The target is intestinal fatty acid-binding protein.

Target sequence: MAFDGAWKIDRNENYDKFMEKMGINVVKRKLAAHDNLKLIITQEGNKFTVKESSTFRNIEIVFELGVTFNYSLADGTELTGNWNLEGNKLVGKFQRVDNGKELNTVREIIGDEMVQTYVYEGVEAKRIFKKN

Starting nanobody (VHH), numbered sequentially along the chain: QVQLQESGGGLVQAGGSLRLSCTTSGFTPGINVYSWFRQAPGEEREFVGAIFPPLDITDYADSVKGRFTISRDNAKNTFYLQMNSLKTEDTAVYYCAKFRFRATLGGFTEKEYWGQGTQVTVSS

Predicted complex (target, then binder):
């Protein structure tokens, strides 16, 4: 499946400003910017398993396309939402539980990279992963 | 009990240099990030820079990048802020701080430890 594999963070674009908009303190933002995030993604039909390994935590996230679930970000922010496939893009639409504001994200394979775009309150950021 | 104590503040002319020290005590398990902040009168406390474990990678606010350097001496439980090419706008109370992060079942915990501050005054 297109997103299957082991992915390692290569670079970020505007991620500091995105995290600042999310209310994340400067020290945590700097720590996150230097983090060596790894994702292992397996798709079986509509079911995705994402193993997330970082400085902050090691977790496994399981979701089905179109099925709403709860997810906690590494900083403790609680989200509710779902993922869907729209063409070749994995589109995530989430809301923060604490204030109801939308956090939208897209995963897309471009060449040999997986690009994850985030949008929160008008601020866009990207996290770019390479196959490990 | 964790304690942080700054020293080395004072009066210096613009263009000059000053080195601040922060002596730390008390063990905390987890990821410990050592940092400097500053606060000028009537302003919010501002991030200056930090040194991140385990590789001691440093990061700085844009306003001080290239002029300020953070270093650490683990044998002395001390970290430093070397301030070069000082400007009048660098006048502030400088605080050292330690940010501790540790993984938990539901996420992670963080704890902040702060020094009492040391005055740095840059005259023209």
């Amino acid at each position: 499946m297109a997103f299957d594999g082991a992915w390692k963070i290569d670079r970020n674009e505007n991620y500091d400003k995105f995290m600042e908009k999310m209310g994340i303190n400067v020290v945590k933002r700097k720590l996150a910017a230097h983090d060596n995030l790894k994702l292992i993604i397996t798709q079986e039909g509509n079911k995705f398993t994402v193993k997330e390994s970082s400085t902050f935590r090691n977790i496994e996230i399981v979701f089905e396309l179109g099925v709403t679930f709860n997810y906690s970000l590494a900083d403790g922010t609680e989200l509710t939402g779902n993922w869907n496939l729209e063409g070749n893009k994995l589109v995530g639409k989430f809301q923060r539980v604490d204030n109801g504001k939308e956090l939208n994200t897209v995963r897309e394979i471009i060449g040999d990279e997986m690009v994850q775009t985030y949008v929160y309150e008008g601020v866009e950021a990207k996290r770019i992963f390479k196959k490990n | 009990q964790v304690q942080l104590q700054e020293s080395g503040g004072g009066l210096v002319q613009a263009g000059g240099s000053l080195r601040l020290s922060c002596t730390t005590s008390g063990f905390t398990p987890g990821i410990n990030v050592y940092s400097w902040f500053r606060q000028a009168p009537g302003e919010e406390r501002e991030f200056v820079g930090a040194i991140f474990p385990p590789l001691d990678i440093t990061d700085y606010a844009d306003s001080v990048k290239g002029r300020f350097t953070i270093s650490r001496d683990n044998a002395k439980n001390t970290f430093y802020l070397q301030m070069n090419s000082l400007k009048t706008e660098d006048t502030a109370v400088y605080y050292c701080a330690k940010f501790r992060f540790r993984a938990t079942l539901g996420g992670f915990t963080e704890k902040e430890y702060w020094g009492q501050g040391t005055q740095v005054t840059v005259s023209s």

All structures and outcomes here are computed, so statements about binding describe the predicted quality of an interface and rest on no experiment.

The first mutant, F101Y/L105G, performs about as well in silico as the starting design, which remains the reference for comparison. In the binder's CDR3, F101 rests against the target's helical residues V27, K28 and L31. Tyrosine keeps K28 and L31, suggesting that its similar ring does much the same job. Binder L105 has no stable contact to lose, and glycine only grazes target N58 and I59.

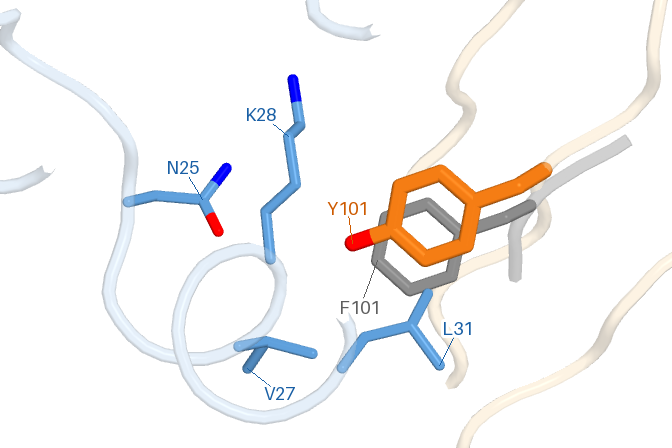
F101Y beside target V27, K28 and L31, with the old side chain gray, the new one orange and target residues blue. In every panel, a dashed line is a polar contact in that particular model; the text counts only contacts that most of the models share.

D59W, in CDR2, is predicted to weaken binding severely. The aspartate forms a salt bridge with target K30 and a hydrogen bond to target H34, whereas the mutant cannot be placed reliably on the target. Tryptophan removes the complementary charge and adds a large ring, and both probably hurt.

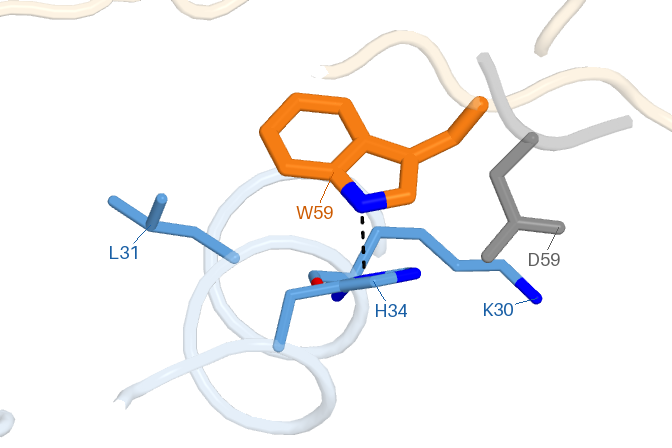
D59W with target K30, L31 and H34.

A103Y, in CDR3, outperforms the reference in silico. Alanine only brushes target F56, while tyrosine lies against target F56, R57 and A74 and forms a hydrogen bond to the A74 backbone. The long, polar-tipped ring appears to reach surface that a methyl group cannot. Nearby, binder F108 trades target A74 for G76, and binder E110 loses a hydrogen bond to target N25. This mutant becomes the reference.

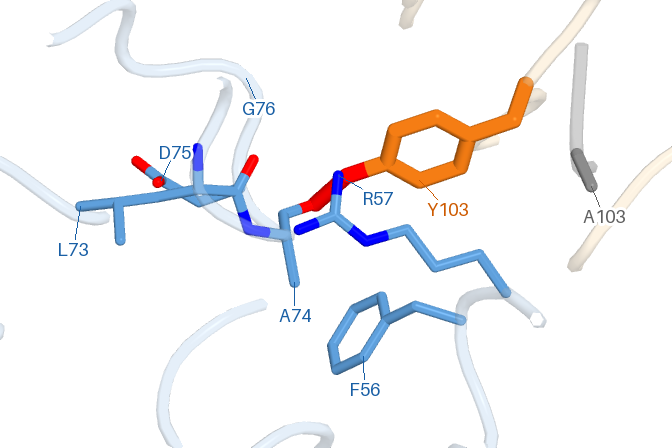
A103Y with target F56, R57 and the stretch from L73 to G76.

I31V leaves predicted binding essentially unchanged and is not retained. Both side chains at this CDR1 position meet target F56, so the extra carbon of isoleucine seems to add little.

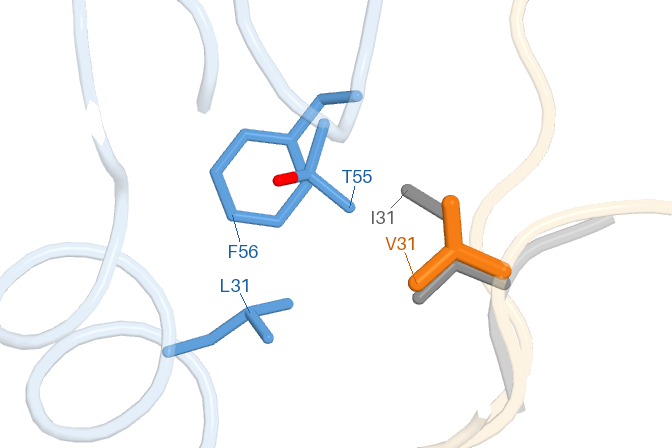
Binder I31V with target L31, T55 and F56.

V33L/I57Y/F108V/E110I is far less likely to bind, by the model. In the reference, binder V33 touches target V27, and binder I57 touches target H34. In CDR3, F108 lies against target K28, D75 and G76, while E110 pairs with the charge of K28. The mutant yields no trustworthy complex. Removing both a ring and a charge around K28 is a plausible cause, but the four substitutions cannot be judged separately.

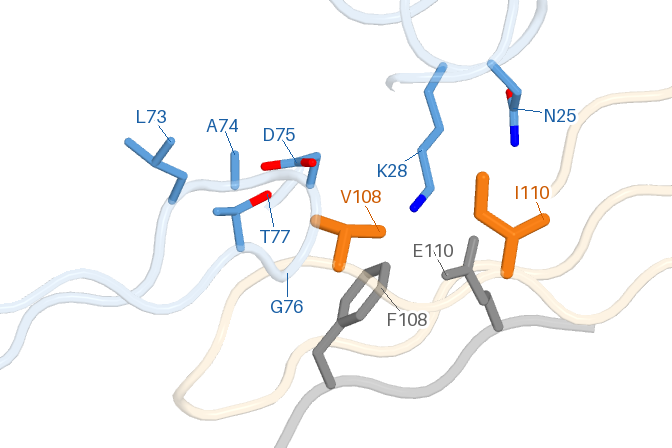
F108V and E110I laid onto the earlier design's pose, near target N25, K28, D75 and G76.

With K111R, the computed result hardly moves, and the reference stays. Neither lysine nor arginine at this CDR3 position makes lasting contact with the target, and the positive charge is conserved.

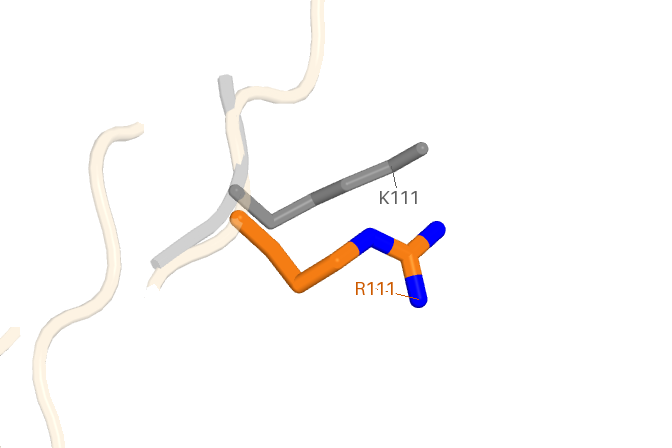
K111R, with no target residue close enough to be drawn.

D59W/F108P underperforms badly in silico, with no dependable binding arrangement. It removes the aspartate that pairs with target K30 and the ring that covers target K28, D75 and G76. Proline could also distort CDR3, but D59W is already very damaging alone, so this mutant says little about position 108.

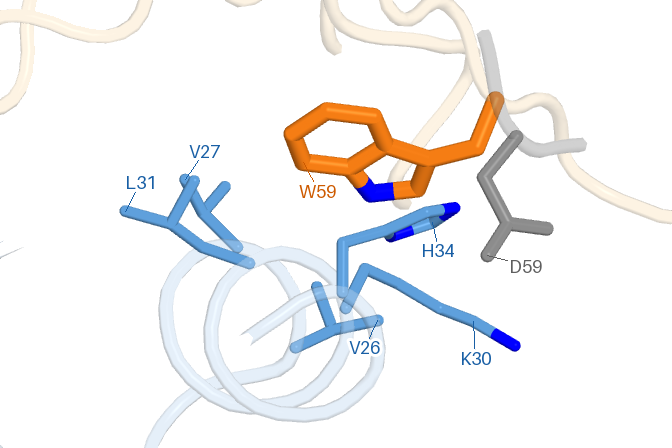
D59W with target V26, V27, K30, L31 and H34.

D56G/I57V/R102K/Y103A is predicted to weaken binding. Binder positions 56 and 102 make no steady contact before or after, and V57 still meets target H34. The return to alanine at 103 gives up the contacts with target R57 and A74, including the hydrogen bond. That is the likeliest cause, and a new backbone hydrogen bond from binder G106 to target R57 evidently does not compensate.

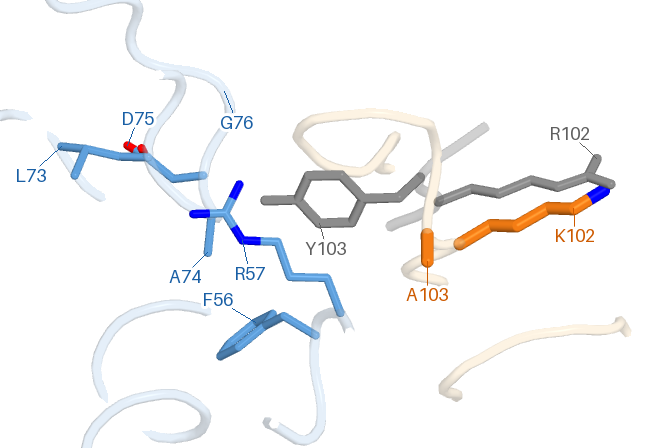
Y103A and R102K with target F56, R57 and L73 to G76.

The model rates V33T/I57V/D59S/F108H much less likely to bind and finds no convincing placement for it. Threonine introduces a hydroxyl where the binder meets hydrophobic target V27, serine cannot form the salt bridge to target K30, and histidine offers a smaller, more polar ring to target K28, D75 and G76. Any of these could contribute, and none is isolated here.

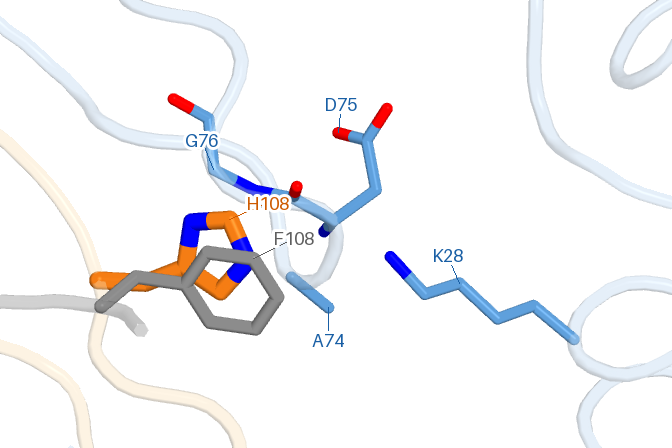
F108H with target K28, A74, D75 and G76.

E110L sharply weakens predicted binding. The glutamate in CDR3 forms a salt bridge with target K28, and with leucine the binder's position becomes uncertain. Leucine presumably gives up the charge pair without supplying an adequate contact in its place.

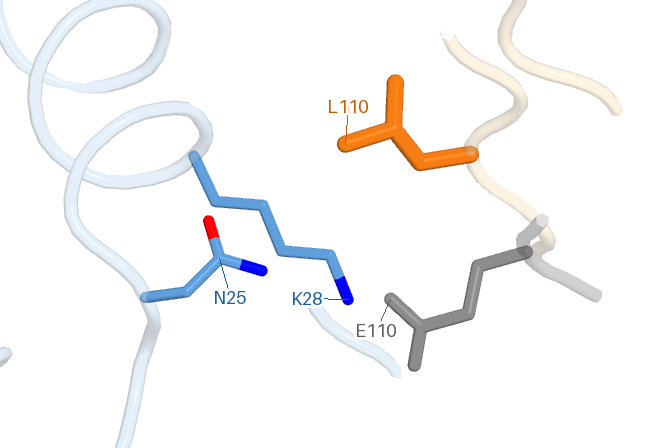
E110L with target N25 and K28.

F101S falls far below the reference in silico. Phenylalanine spans target V27, K28 and L31, where two hydrophobic side chains and the hydrocarbon stem of a lysine offer a greasy surface. A small, polar serine probably cannot cover that patch, and no reliable complex emerges.

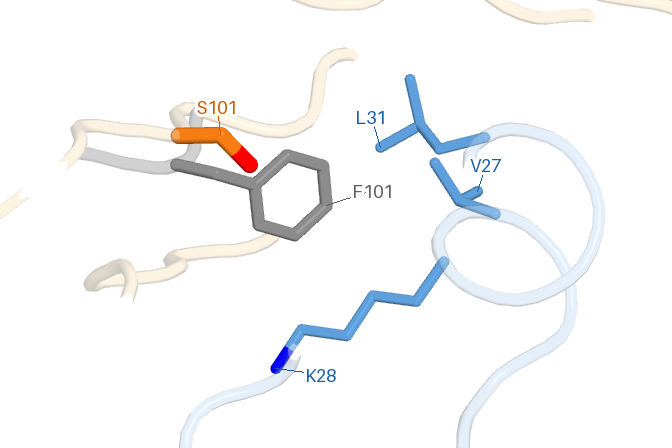
F101S with target V27, K28 and L31.

For F52Y/F101L, the prediction is much weaker binding, with the arrangement of the complex left in doubt. Binder F52, in CDR2, sits against target K30 and L31, where an added hydroxyl may be hard to accommodate. Leucine at 101 stays hydrophobic but lacks the broad, flat face of a ring. Either substitution, or both, could be responsible.

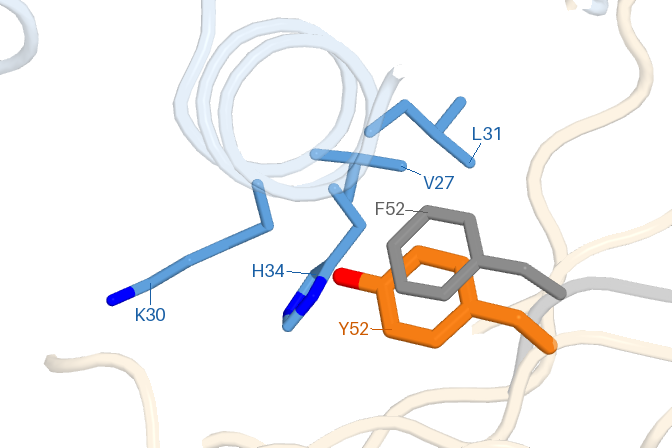
F52Y with target V27, K30, L31 and H34.

I57E is about as likely to bind as the reference, by the model, and is not carried forward. The glutamate in CDR2 keeps the contact with target H34 and adds a hydrogen bond to it. The cost of drawing a charged group partly out of water may offset that bond.

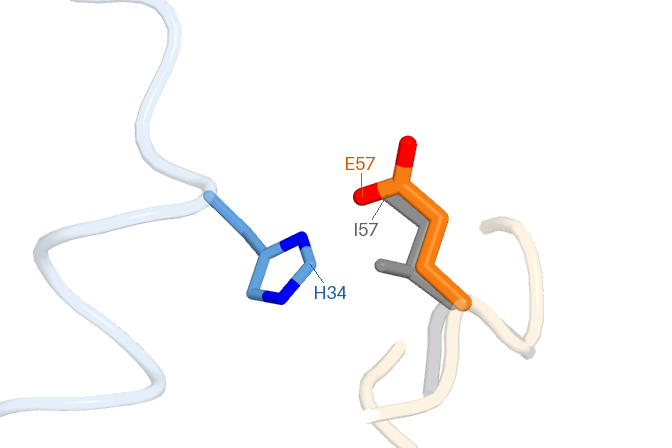
Binder I57E with target H34.

E110W comes out level in silico, so the reference keeps its glutamate. The salt bridge to target K28 disappears, but tryptophan lies against target V27 and K28, while binder F101 shifts from those residues to target F56. Set beside E110L, this suggests that a sufficiently broad contact can stand in for the charge pair.

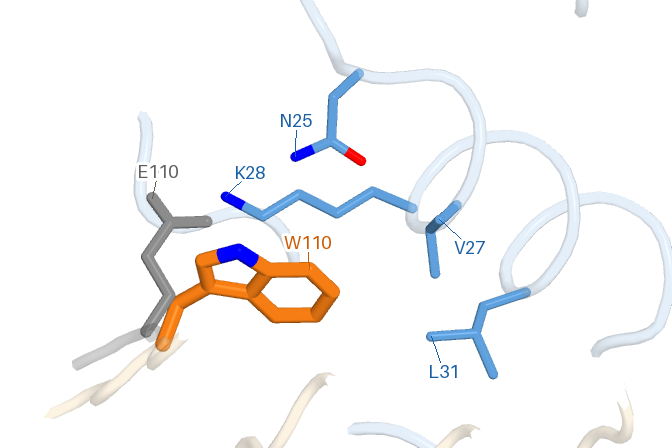
E110W with target N25, V27, K28 and L31.

S35G/Y103G underperforms in silico. Binder S35, in CDR1, loses only a glancing contact with target V27. Glycine at 103 loses target R57 and A74 and merely skims F56. As with the mutant containing Y103A, the missing tyrosine is the probable cause, although S35G may share in it.

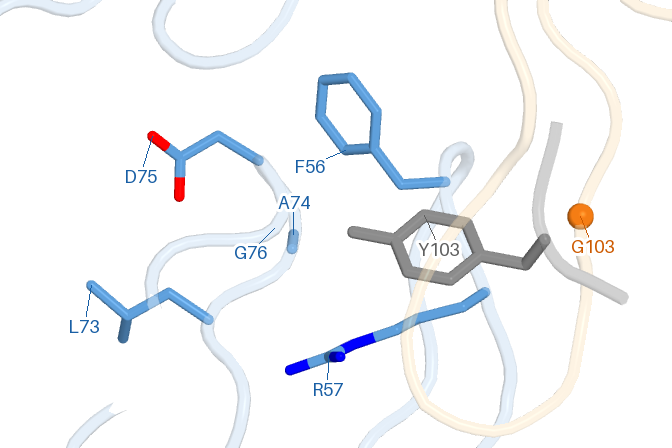
Y103G with target F56, R57 and L73 to G76.

D59I makes binding less likely, by the model. Isoleucine still fits against target K30 and H34 but forms neither the salt bridge nor the hydrogen bond. Binder F52 also loses target K30, and binder F101 loses target V27. The setback is milder than with tryptophan, which suggests that the polar interactions matter and that excess bulk adds a further penalty.

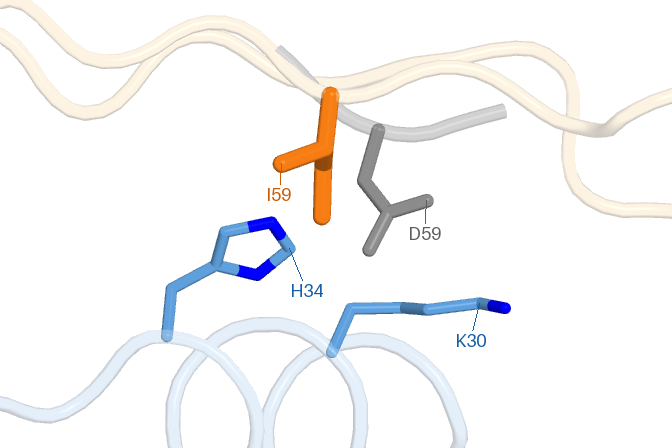
D59I with target K30 and H34.

N32Q/P54A/D56G/I57V is predicted to strengthen binding and becomes the reference. The substituted residues do little directly: Q32 and G56 have no steady target partner, A54 grazes target T55, and V57 keeps target H34. The clearest change is at the unaltered binder L55, which now settles against target L31, H34 and T55. Replacing a proline and introducing a glycine on either side of it may let CDR2 adjust, though no single substitution can be credited.

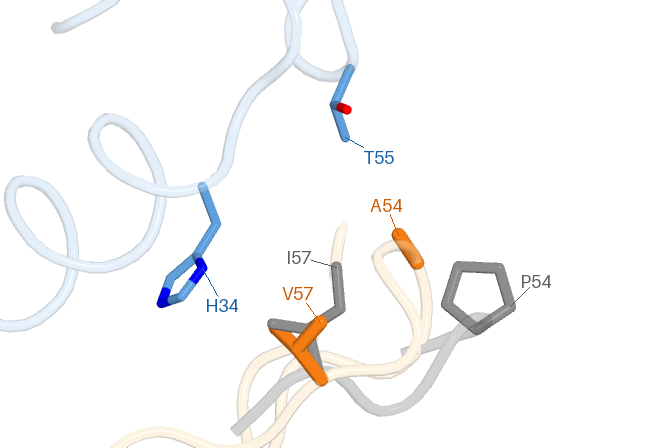
Binder I57V and P54A with target H34 and T55.

I31V/G107K outperforms the reference in silico and is retained. Binder V31 keeps target T55 but loses F56, and position 107 in CDR3 has no stable contact as either glycine or lysine. These contacts do not explain the gain. I31V alone is neutral in an earlier background, which hints at a role for G107K without establishing one.

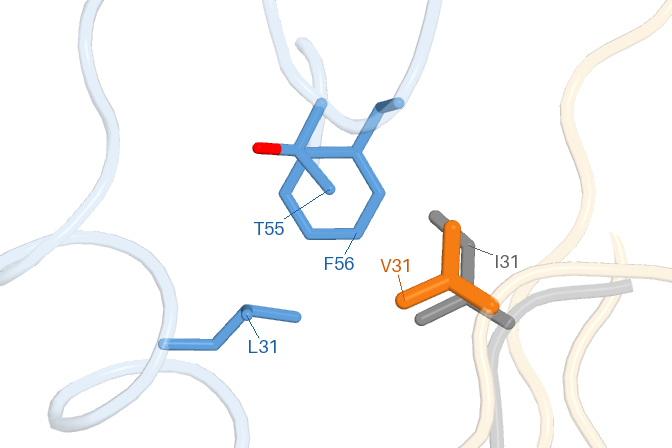
Binder I31V beside target L31, T55 and F56.

This last mutant is the best design overall. It carries I31V/N32Q/P54A/D56G/I57V/A103Y/G107K, far outperforms the starting nanobody in silico, and has a confidently predicted interface.

Final sequence: QVQLQESGGGLVQAGGSLRLSCTTSGFTPGVQVYSWFRQAPGEEREFVGAIFPALGVTDYADSVKGRFTISRDNAKNTFYLQMNSLKTEDTAVYYCAKFRFRYTLGKFTEKEYWGQGTQVTVSS

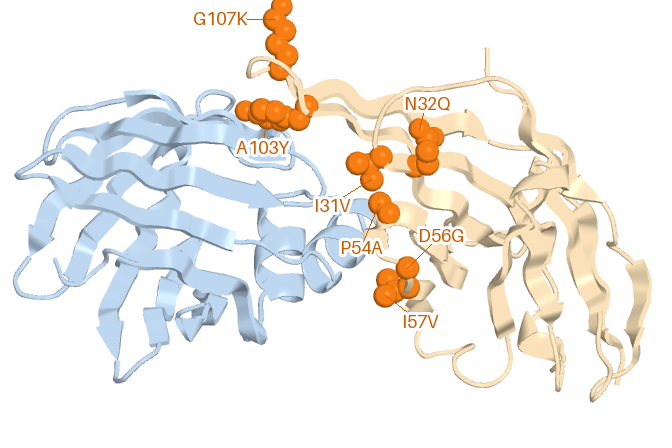
The whole final complex, with the target pale blue, the binder pale orange and side chains that differ from the start as orange spheres.

Against this target, the predictions favor a binder that covers the helical surface at V26, V27 and L31 with hydrophobic side chains and meets the neighboring lysines with acidic ones. Binder V33, F52, F99 and F101 supply that cover, along with framework F37 and F47, although F37, F47 and F99 are never varied. Position 101 appears to need an aromatic ring, with phenylalanine and tyrosine both accepted. Aspartate is the best residue tried at 59, where it engages target K30 and H34. At 110, either a glutamate paired with target K28 or a tryptophan lying against it serves.

The predictions also favor extending the interface beyond that core. Tyrosine at binder 103 reaches the target's strands, and in the final design it touches S72 and forms a hydrogen bond to R57. Binder L55 against target L31 and H34 accompanies a further gain. Binder F108 is prudent to keep against target K28, D75 and G76, though it is only ever replaced alongside other substitutions. There is more freedom at binder 31, which accepts isoleucine or valine, and at 57, which accepts these and glutamate. The changes to avoid, by the model, are a small polar residue at 101, a bulky or hydrophobic replacement for D59, leucine at 110, and shrinking Y103 to alanine or glycine.